Substitutions in a nanobody directed at IbaG

The starting design was a 126-residue nanobody that sat with all three CDRs against a mostly helical face of the acid stress protein IbaG. The structures, and every effect on binding described here, were computed rather than measured.

Target sequence: MQPNEVKALLESRIDGCQFHIQGEGCNFQVIAVGDAFEGLSPVKRQQLVYAALSDEIASGALHAISIKTFTPTQWQTAPENVQ

Starting nanobody: AVQLQASGGGFVQPGGSLRLSCAASGFPIDYSTMGWFRQAPGKEREFVSAIIAIGGTTYYADSVKGRFTISRDNSKNTVYLQMNSLRAEDTATYYCARSPNVSSSRIPLADAYDVWGQGTQVTVSS

This is the structural model for those sequences.
């Protein structure tokens, strides 16, 4: 899959989130920023993003995914936010 | 293959109770938003209730709020609809459905549900 395709799936499946996708082939890094993570433990945040892609992981369209999650407040000071 | 099997419908008197079951296969039930819909003859299919993936936030149509309860049992990969204080207006075919949408501040629209179970008939009659 292409990064833009992964981003489109995530945006359609998780409301109110921004996604930054890097990678190629079936291996991607996902940075997810959104209010959807408010009140979720770190494990639940990971599960949310993983669950949104679980069909594609099960089919083999995605193989390895690295996930980092932020609320919008956390994003403002995150080292990953280079803008 | 992703499949849903709804059951538990039947005949009941007004004021009675039923519990519908929706057994899922091919995916973990808590990784998808699960919904119940119903359709009476000559009417459009309408939303009844939903449970959101992962965190399990629940939503209800106004017409059923306070009477129906959606729940899930991840160990049985099954979603339930407990229907109490049933009325004649609740008579319909009930469908369970799955949406890949996993987090939402609002209920996915019906066209966002990509897997539908067979209907189970609920008849409320005096």
């Amino acid at each position: 899959m292409q990064p833009n395709e992964v981003k489109a799936l995530l945006e359609s499946r998780i409301d109110g989130c921004q996604f930054h996708i890097q990678g190629e082939g079936c291996n991607f890094q996902v940075i997810a920023v959104g209010d959807a993570f408010e009140g979720l433990s770190p494990v639940k945040r990971q599960q949310l993003v993983y669950a949104a892609l679980s069909d594609e992981i099960a089919s083999g369209a995605l193989h390895a995914i690295s996930i980092k999650t932020f609320t919008p407040t956390q994003w403002q000071t995150a080292p990953e936010n280079v803008q | 293959a992703v499949q849903l099997q709804a059951s538990g419908g039947g005949f009941v008197q007004p004021g009675g109770s039923l519990r519908l079951s929706c057994a899922a296969s091919g995916f973990p039930i808590d990784y998808s938003t699960m919904g119940w819909f119903r359709q009476a003859p000559g009417k459009e299919r309408e939303f009844v209730s939903a449970i959101i993936a992962i965190g399990g936030t629940t939503y209800y149509a106004d017409s059923v709020k306070g009477r129906f309860t959606i729940s899930r049992d991840n160990s049985k990969n099954t979603v339930y609809l407990q229907m109490n204080s049933l009325r004649a207006e609740d008579t319909a075919t009930y469908y369970c459905a799955r949406s890949p949408n996993v987090s939402s501040s609002r209920i996915p629209l019906a066209d966002a549900y990509d897997v539908w179970g067979q209907g189970t008939q609920v008849t409320v009659s005096s």

Numbering is sequential along each chain, not by an antibody scheme. In CDR1, Y31 lay against target Y50 and A51, and in CDR2, I54 covered target Q47, L48 and A51. In CDR3, P100 and N101 leaned on target R13, while V102 made a main-chain hydrogen bond with that arginine and nestled among target I14, L48, A51 and A52. Binder R98 formed a salt bridge with target D55, with the like charge of binder D114 nearby. This design was the first template, meaning the best design so far, on which each round was built.

In round 1, following S104R, the complex showed much poorer predicted binding. The serine had only grazed target D15. An arginine might have paired with that carboxylate, but the variant could not be placed reliably, and so light a contact does not explain the loss.

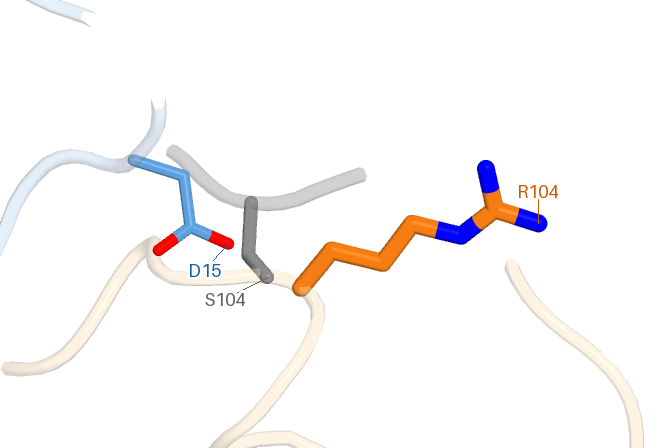
S104R beside target D15, with the old side chain gray, the new one orange and the target residue blue. Here and below, any dashes link polar atoms that lie close in one sampled model; the text goes by what most predictions agree on, which may be fewer bonds.

Round 2 compared N101Q/V102L with the template, and the computed outcome was negative for binding. Both substitutions add a carbon, one against target R13 and the other in the hydrophobic patch around target L48. The new pose was uncertain, so crowding is only a possible cause.

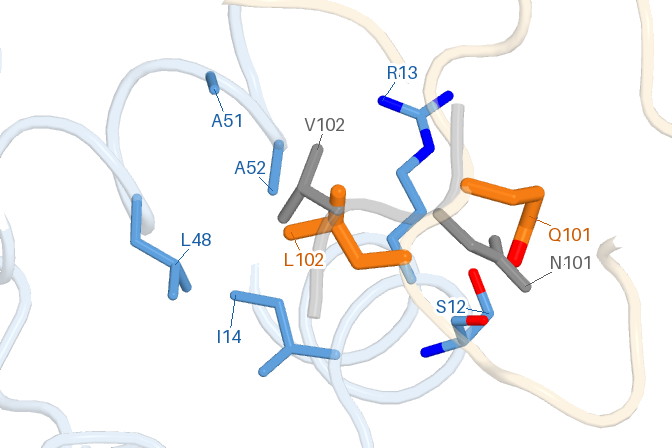
N101Q/V102L with target R13, I14, L48, A51 and A52.

Y31D/I54L, in round 3, was predicted to impair binding severely. It replaced the ring lying on target Y50 and A51 with a small acid and shifted the branch point of the side chain over target L48. Either could have spoiled the packing, and no dependable pose emerged.

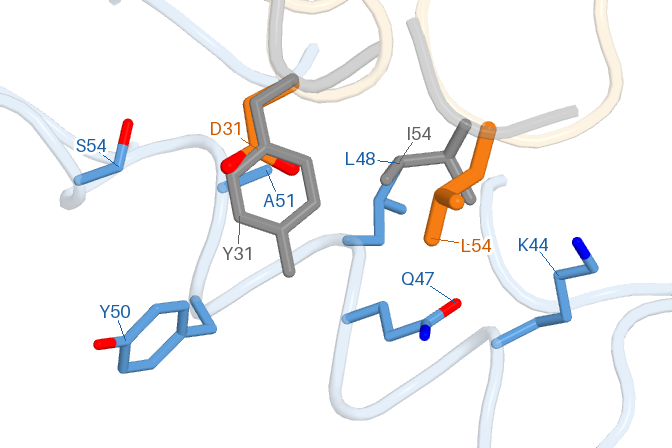
Y31D/I54L laid onto the template's pose, near target Q47, L48, Y50 and A51.

In round 4, P100W/V102F seemed to leave predicted affinity lower. Two compact residues, on target R13 and the adjoining hydrophobic patch, became bulky aromatics. The loop may have lacked room for them, though their placement was unresolved.

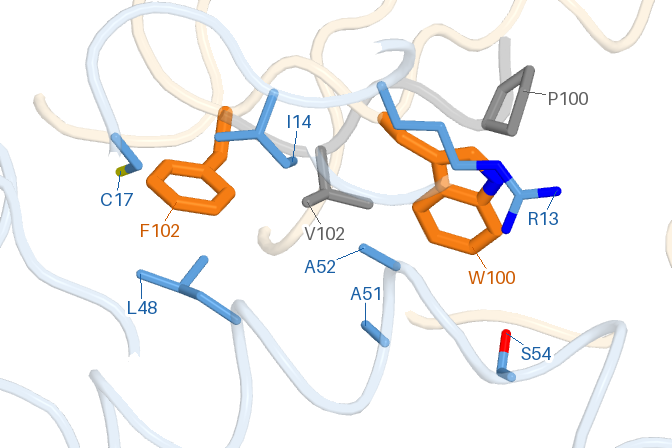
P100W/V102F among target R13, I14, L48, A51 and A52.

Swapping in R98S/S104R in round 5 was expected to give a far weaker binder, with no settled pose. It removed the arginine paired with target D55, but S104R had fared very badly alone, so the cost of that salt bridge could not be separated out.

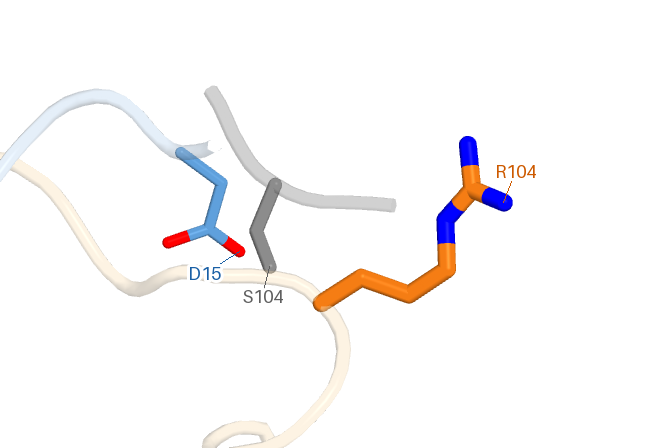
S104R beside target D15, with the variant laid onto the template's pose.

Following N101D in round 6, modelled binding fell sharply. An acid might seem a natural partner for target R13, which the asparagine had rested against, yet the complex became ill defined. Repulsion from nearby target D15 is a plausible reason.

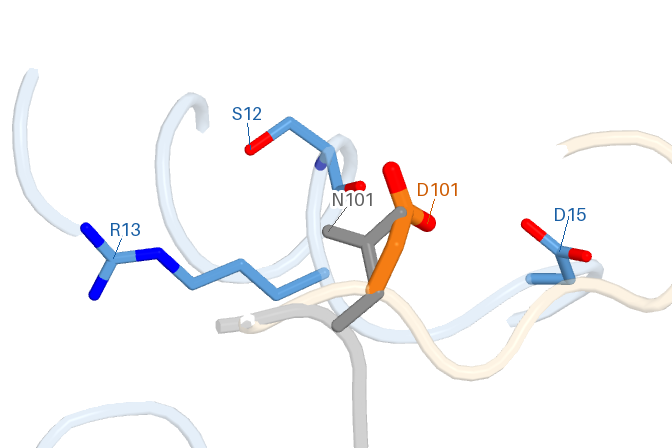
N101D overlaid on the template's pose, with target S12, R13 and D15.

For I54R in round 7, the computed outcome was strongly negative. Isoleucine had covered a largely apolar surface at target Q47, L48 and A51. A long cation presumably suited that spot poorly, especially with target K44 close by, although its position could not be trusted.

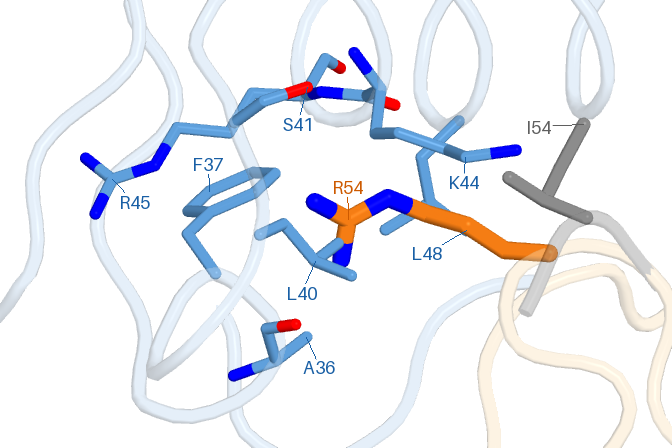
I54R laid onto the template's pose, near target L40, K44, R45 and L48.

Round 8 tried S104Y/R106Y, which weakened modelled binding a great deal and left the docking uncertain. Both original residues had merely brushed target D15. Added bulk, or the loss of a positive charge near that acid, might have been responsible.

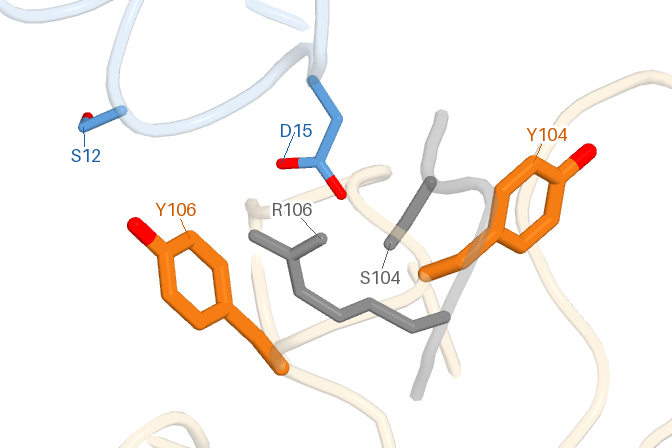
S104Y/R106Y overlaid on the template's pose, beside target S12 and D15.

In round 9, Y31Q/S105H appeared to lower predicted affinity. Binder Y31 had lain on target Y50 and A51, whereas S105 hardly reached target D15. That makes the missing ring the likelier cause, but there was no firm pose to confirm it.

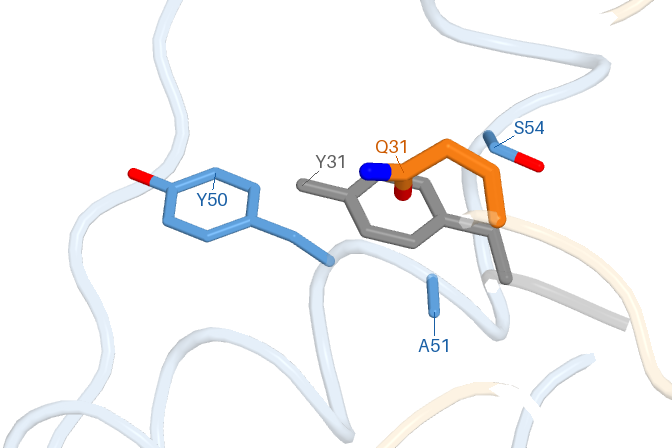
Y31Q with target Y50, A51 and S54.

With P100N/R106L in round 10, the nanobody was predicted to be a much weaker binder. The proline against target R13 may have stiffened CDR3, and the arginine had offered a positive charge at the edge of target D15. With both gone, no clear binding mode remained.

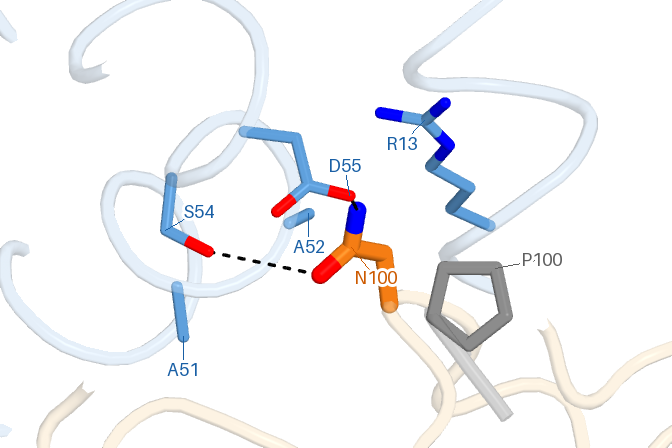
P100N near target R13, A51, A52 and D55.

Following V102G/S103G in round 11, the complex showed greatly impaired computed binding and an uncertain geometry. Valine had filled the patch formed by target I14, L48, A51 and A52, while the serine had skimmed target R13 to D15. Two glycines would be expected to empty the patch and loosen the loop.

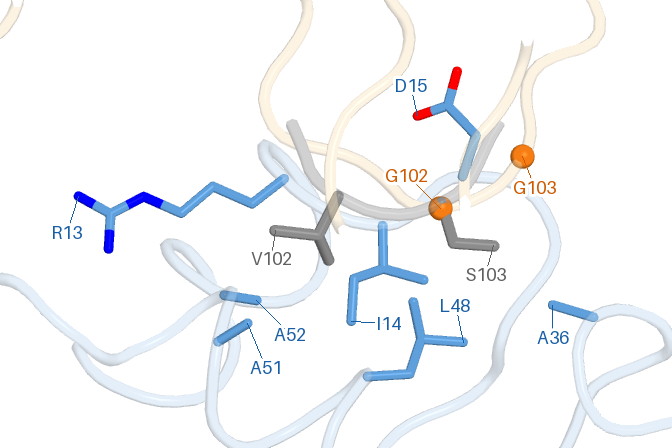
V102G/S103G with target R13, I14, D15, L48, A51 and A52.

Round 12 set N101S/V102W against the template, and the prediction was heavily unfavorable. The side chain on target R13 shrank, and an indole took the place of valine, with no reliable pose resulting. Every replacement of V102, larger or smaller, had lost, suggesting a close fit, though each came with a second substitution.

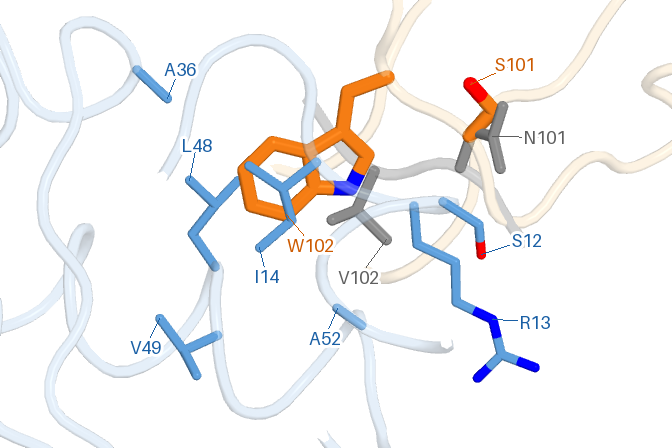
N101S/V102W laid onto the template's pose, among target R13, I14, L48 and A52.

G55L, in round 13, was predicted to improve binding. The CDR2 glycine had made no lasting contact, whereas leucine reached target L40. This likely extended the hydrophobic footprint beside binder I54 without sacrificing an existing contact. The variant became the template.

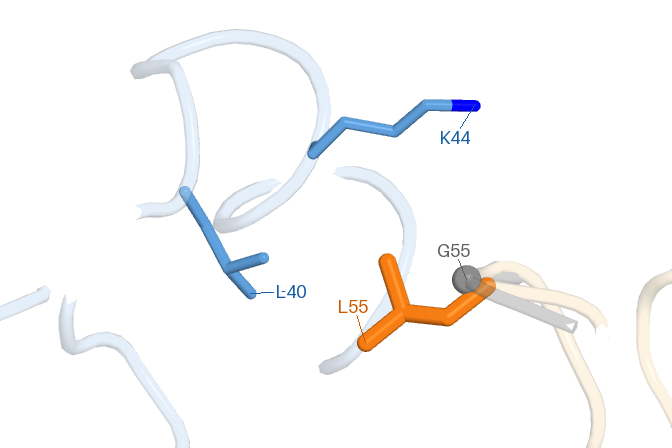
G55L with target L40 and K44.

In round 14, S32H/P108G seemed to leave predicted affinity higher. Neither original residue had engaged the target steadily. The histidine now hydrogen-bonded to target D55, and binder S103 gained a hydrogen bond to the backbone of target D15. G108 made no steady contact but may have let CDR3 settle differently. The credit could not be divided, and both were carried forward.

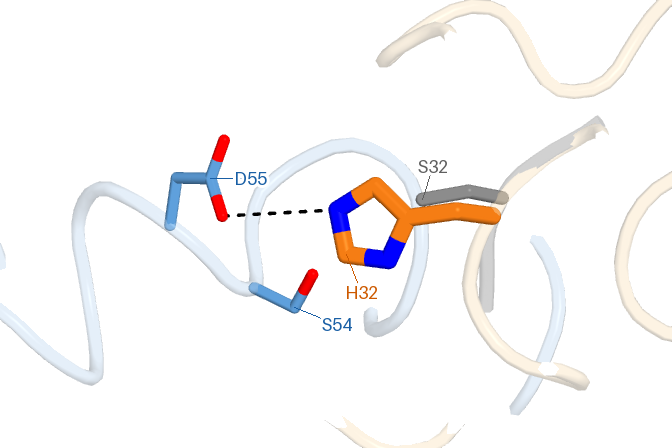
S32H with target S54 and D55.

Introducing R98N in round 15 gave a far weaker binder in the prediction, without a dependable pose. Short, neutral asparagine cannot form the salt bridge that arginine had made with target D55. This single substitution showed that R98 mattered, perhaps also because it offset the charge of binder D114 near that acid.

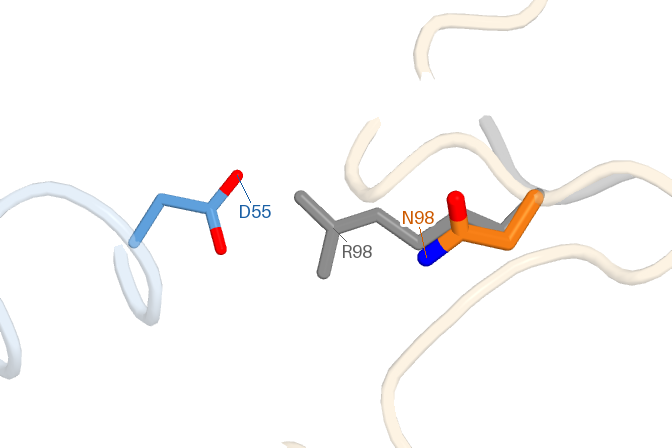
R98N overlaid on the template's pose, with target D55.

Following L55E/D111G in round 16, predicted binding declined. Binder L55 by now only grazed target L40, and glutamate packed against that residue, but binder H32 lost its hydrogen bond to target D55. Binder position 111 had no steady contact before or after, so any effect from it was presumably indirect. The template was kept.

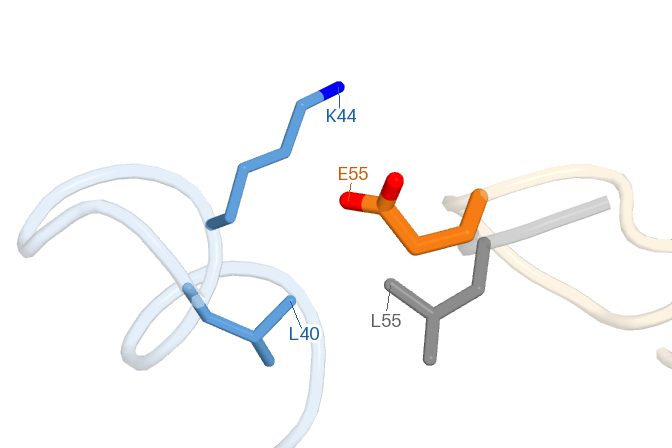
L55E with target L40 and K44.

For L55E/N101R in round 17, the computed outcome was positive for binding. Where leucine had just reached target L40, glutamate lay against L40 and K44 and formed a salt bridge with the lysine. Binder R101 kept the contact with target R13, adding a hydrogen bond to the backbone of target S12 and a salt bridge with target D15. Elsewhere, binder Y31 picked up target S54, and the backbone of binder S104 bonded to target D15. Since L55E had appeared in both a losing and a winning pair, its own worth remained open. Both substitutions were retained.

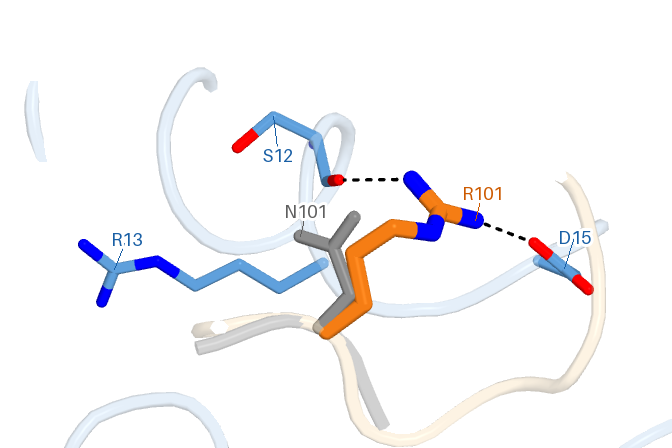
N101R with target S12, R13 and D15.

The best design overall carried S32H/G55E/N101R/P108G and was predicted to bind far better than the start, with a confidently modelled interface. Binder S105 also hydrogen-bonded to target D15 in this complex, while the bond from H32 to target D55 was no longer among the steady contacts.

Final nanobody: AVQLQASGGGFVQPGGSLRLSCAASGFPIDYHTMGWFRQAPGKEREFVSAIIAIEGTTYYADSVKGRFTISRDNSKNTVYLQMNSLRAEDTATYYCARSPRVSSSRIGLADAYDVWGQGTQVTVSS

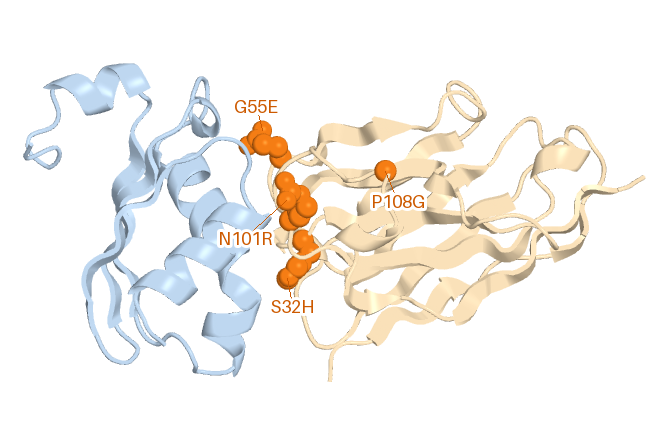
The final complex, with the target pale blue, the binder pale orange and side chains that differ from the start as orange spheres.

On this face of IbaG, the predictions favored a compact hydrophobic center ringed by complementary charges. The center was binder V102 among target I14, L48, A51 and A52, together with I54 over target Q47 and L48 and the ring of Y31 on target A51, although the evidence for V102 and Y31 came only from paired substitutions. Around it, the favored design had R98 facing target D55, R101 facing target D15, and a side chain at binder position 55 long enough to reach target L40 or K44. Binder P100 lay on target R13, and small serines at binder positions 103 to 105 supplied hydrogen bonds around target D15. The predictions argued against losing R98, placing an acid at binder position 101, or placing arginine at binder positions 54 or 104, and less directly against resizing V102 or removing the ring of Y31. The predicted gains came with new contacts at the rim while the center stayed intact.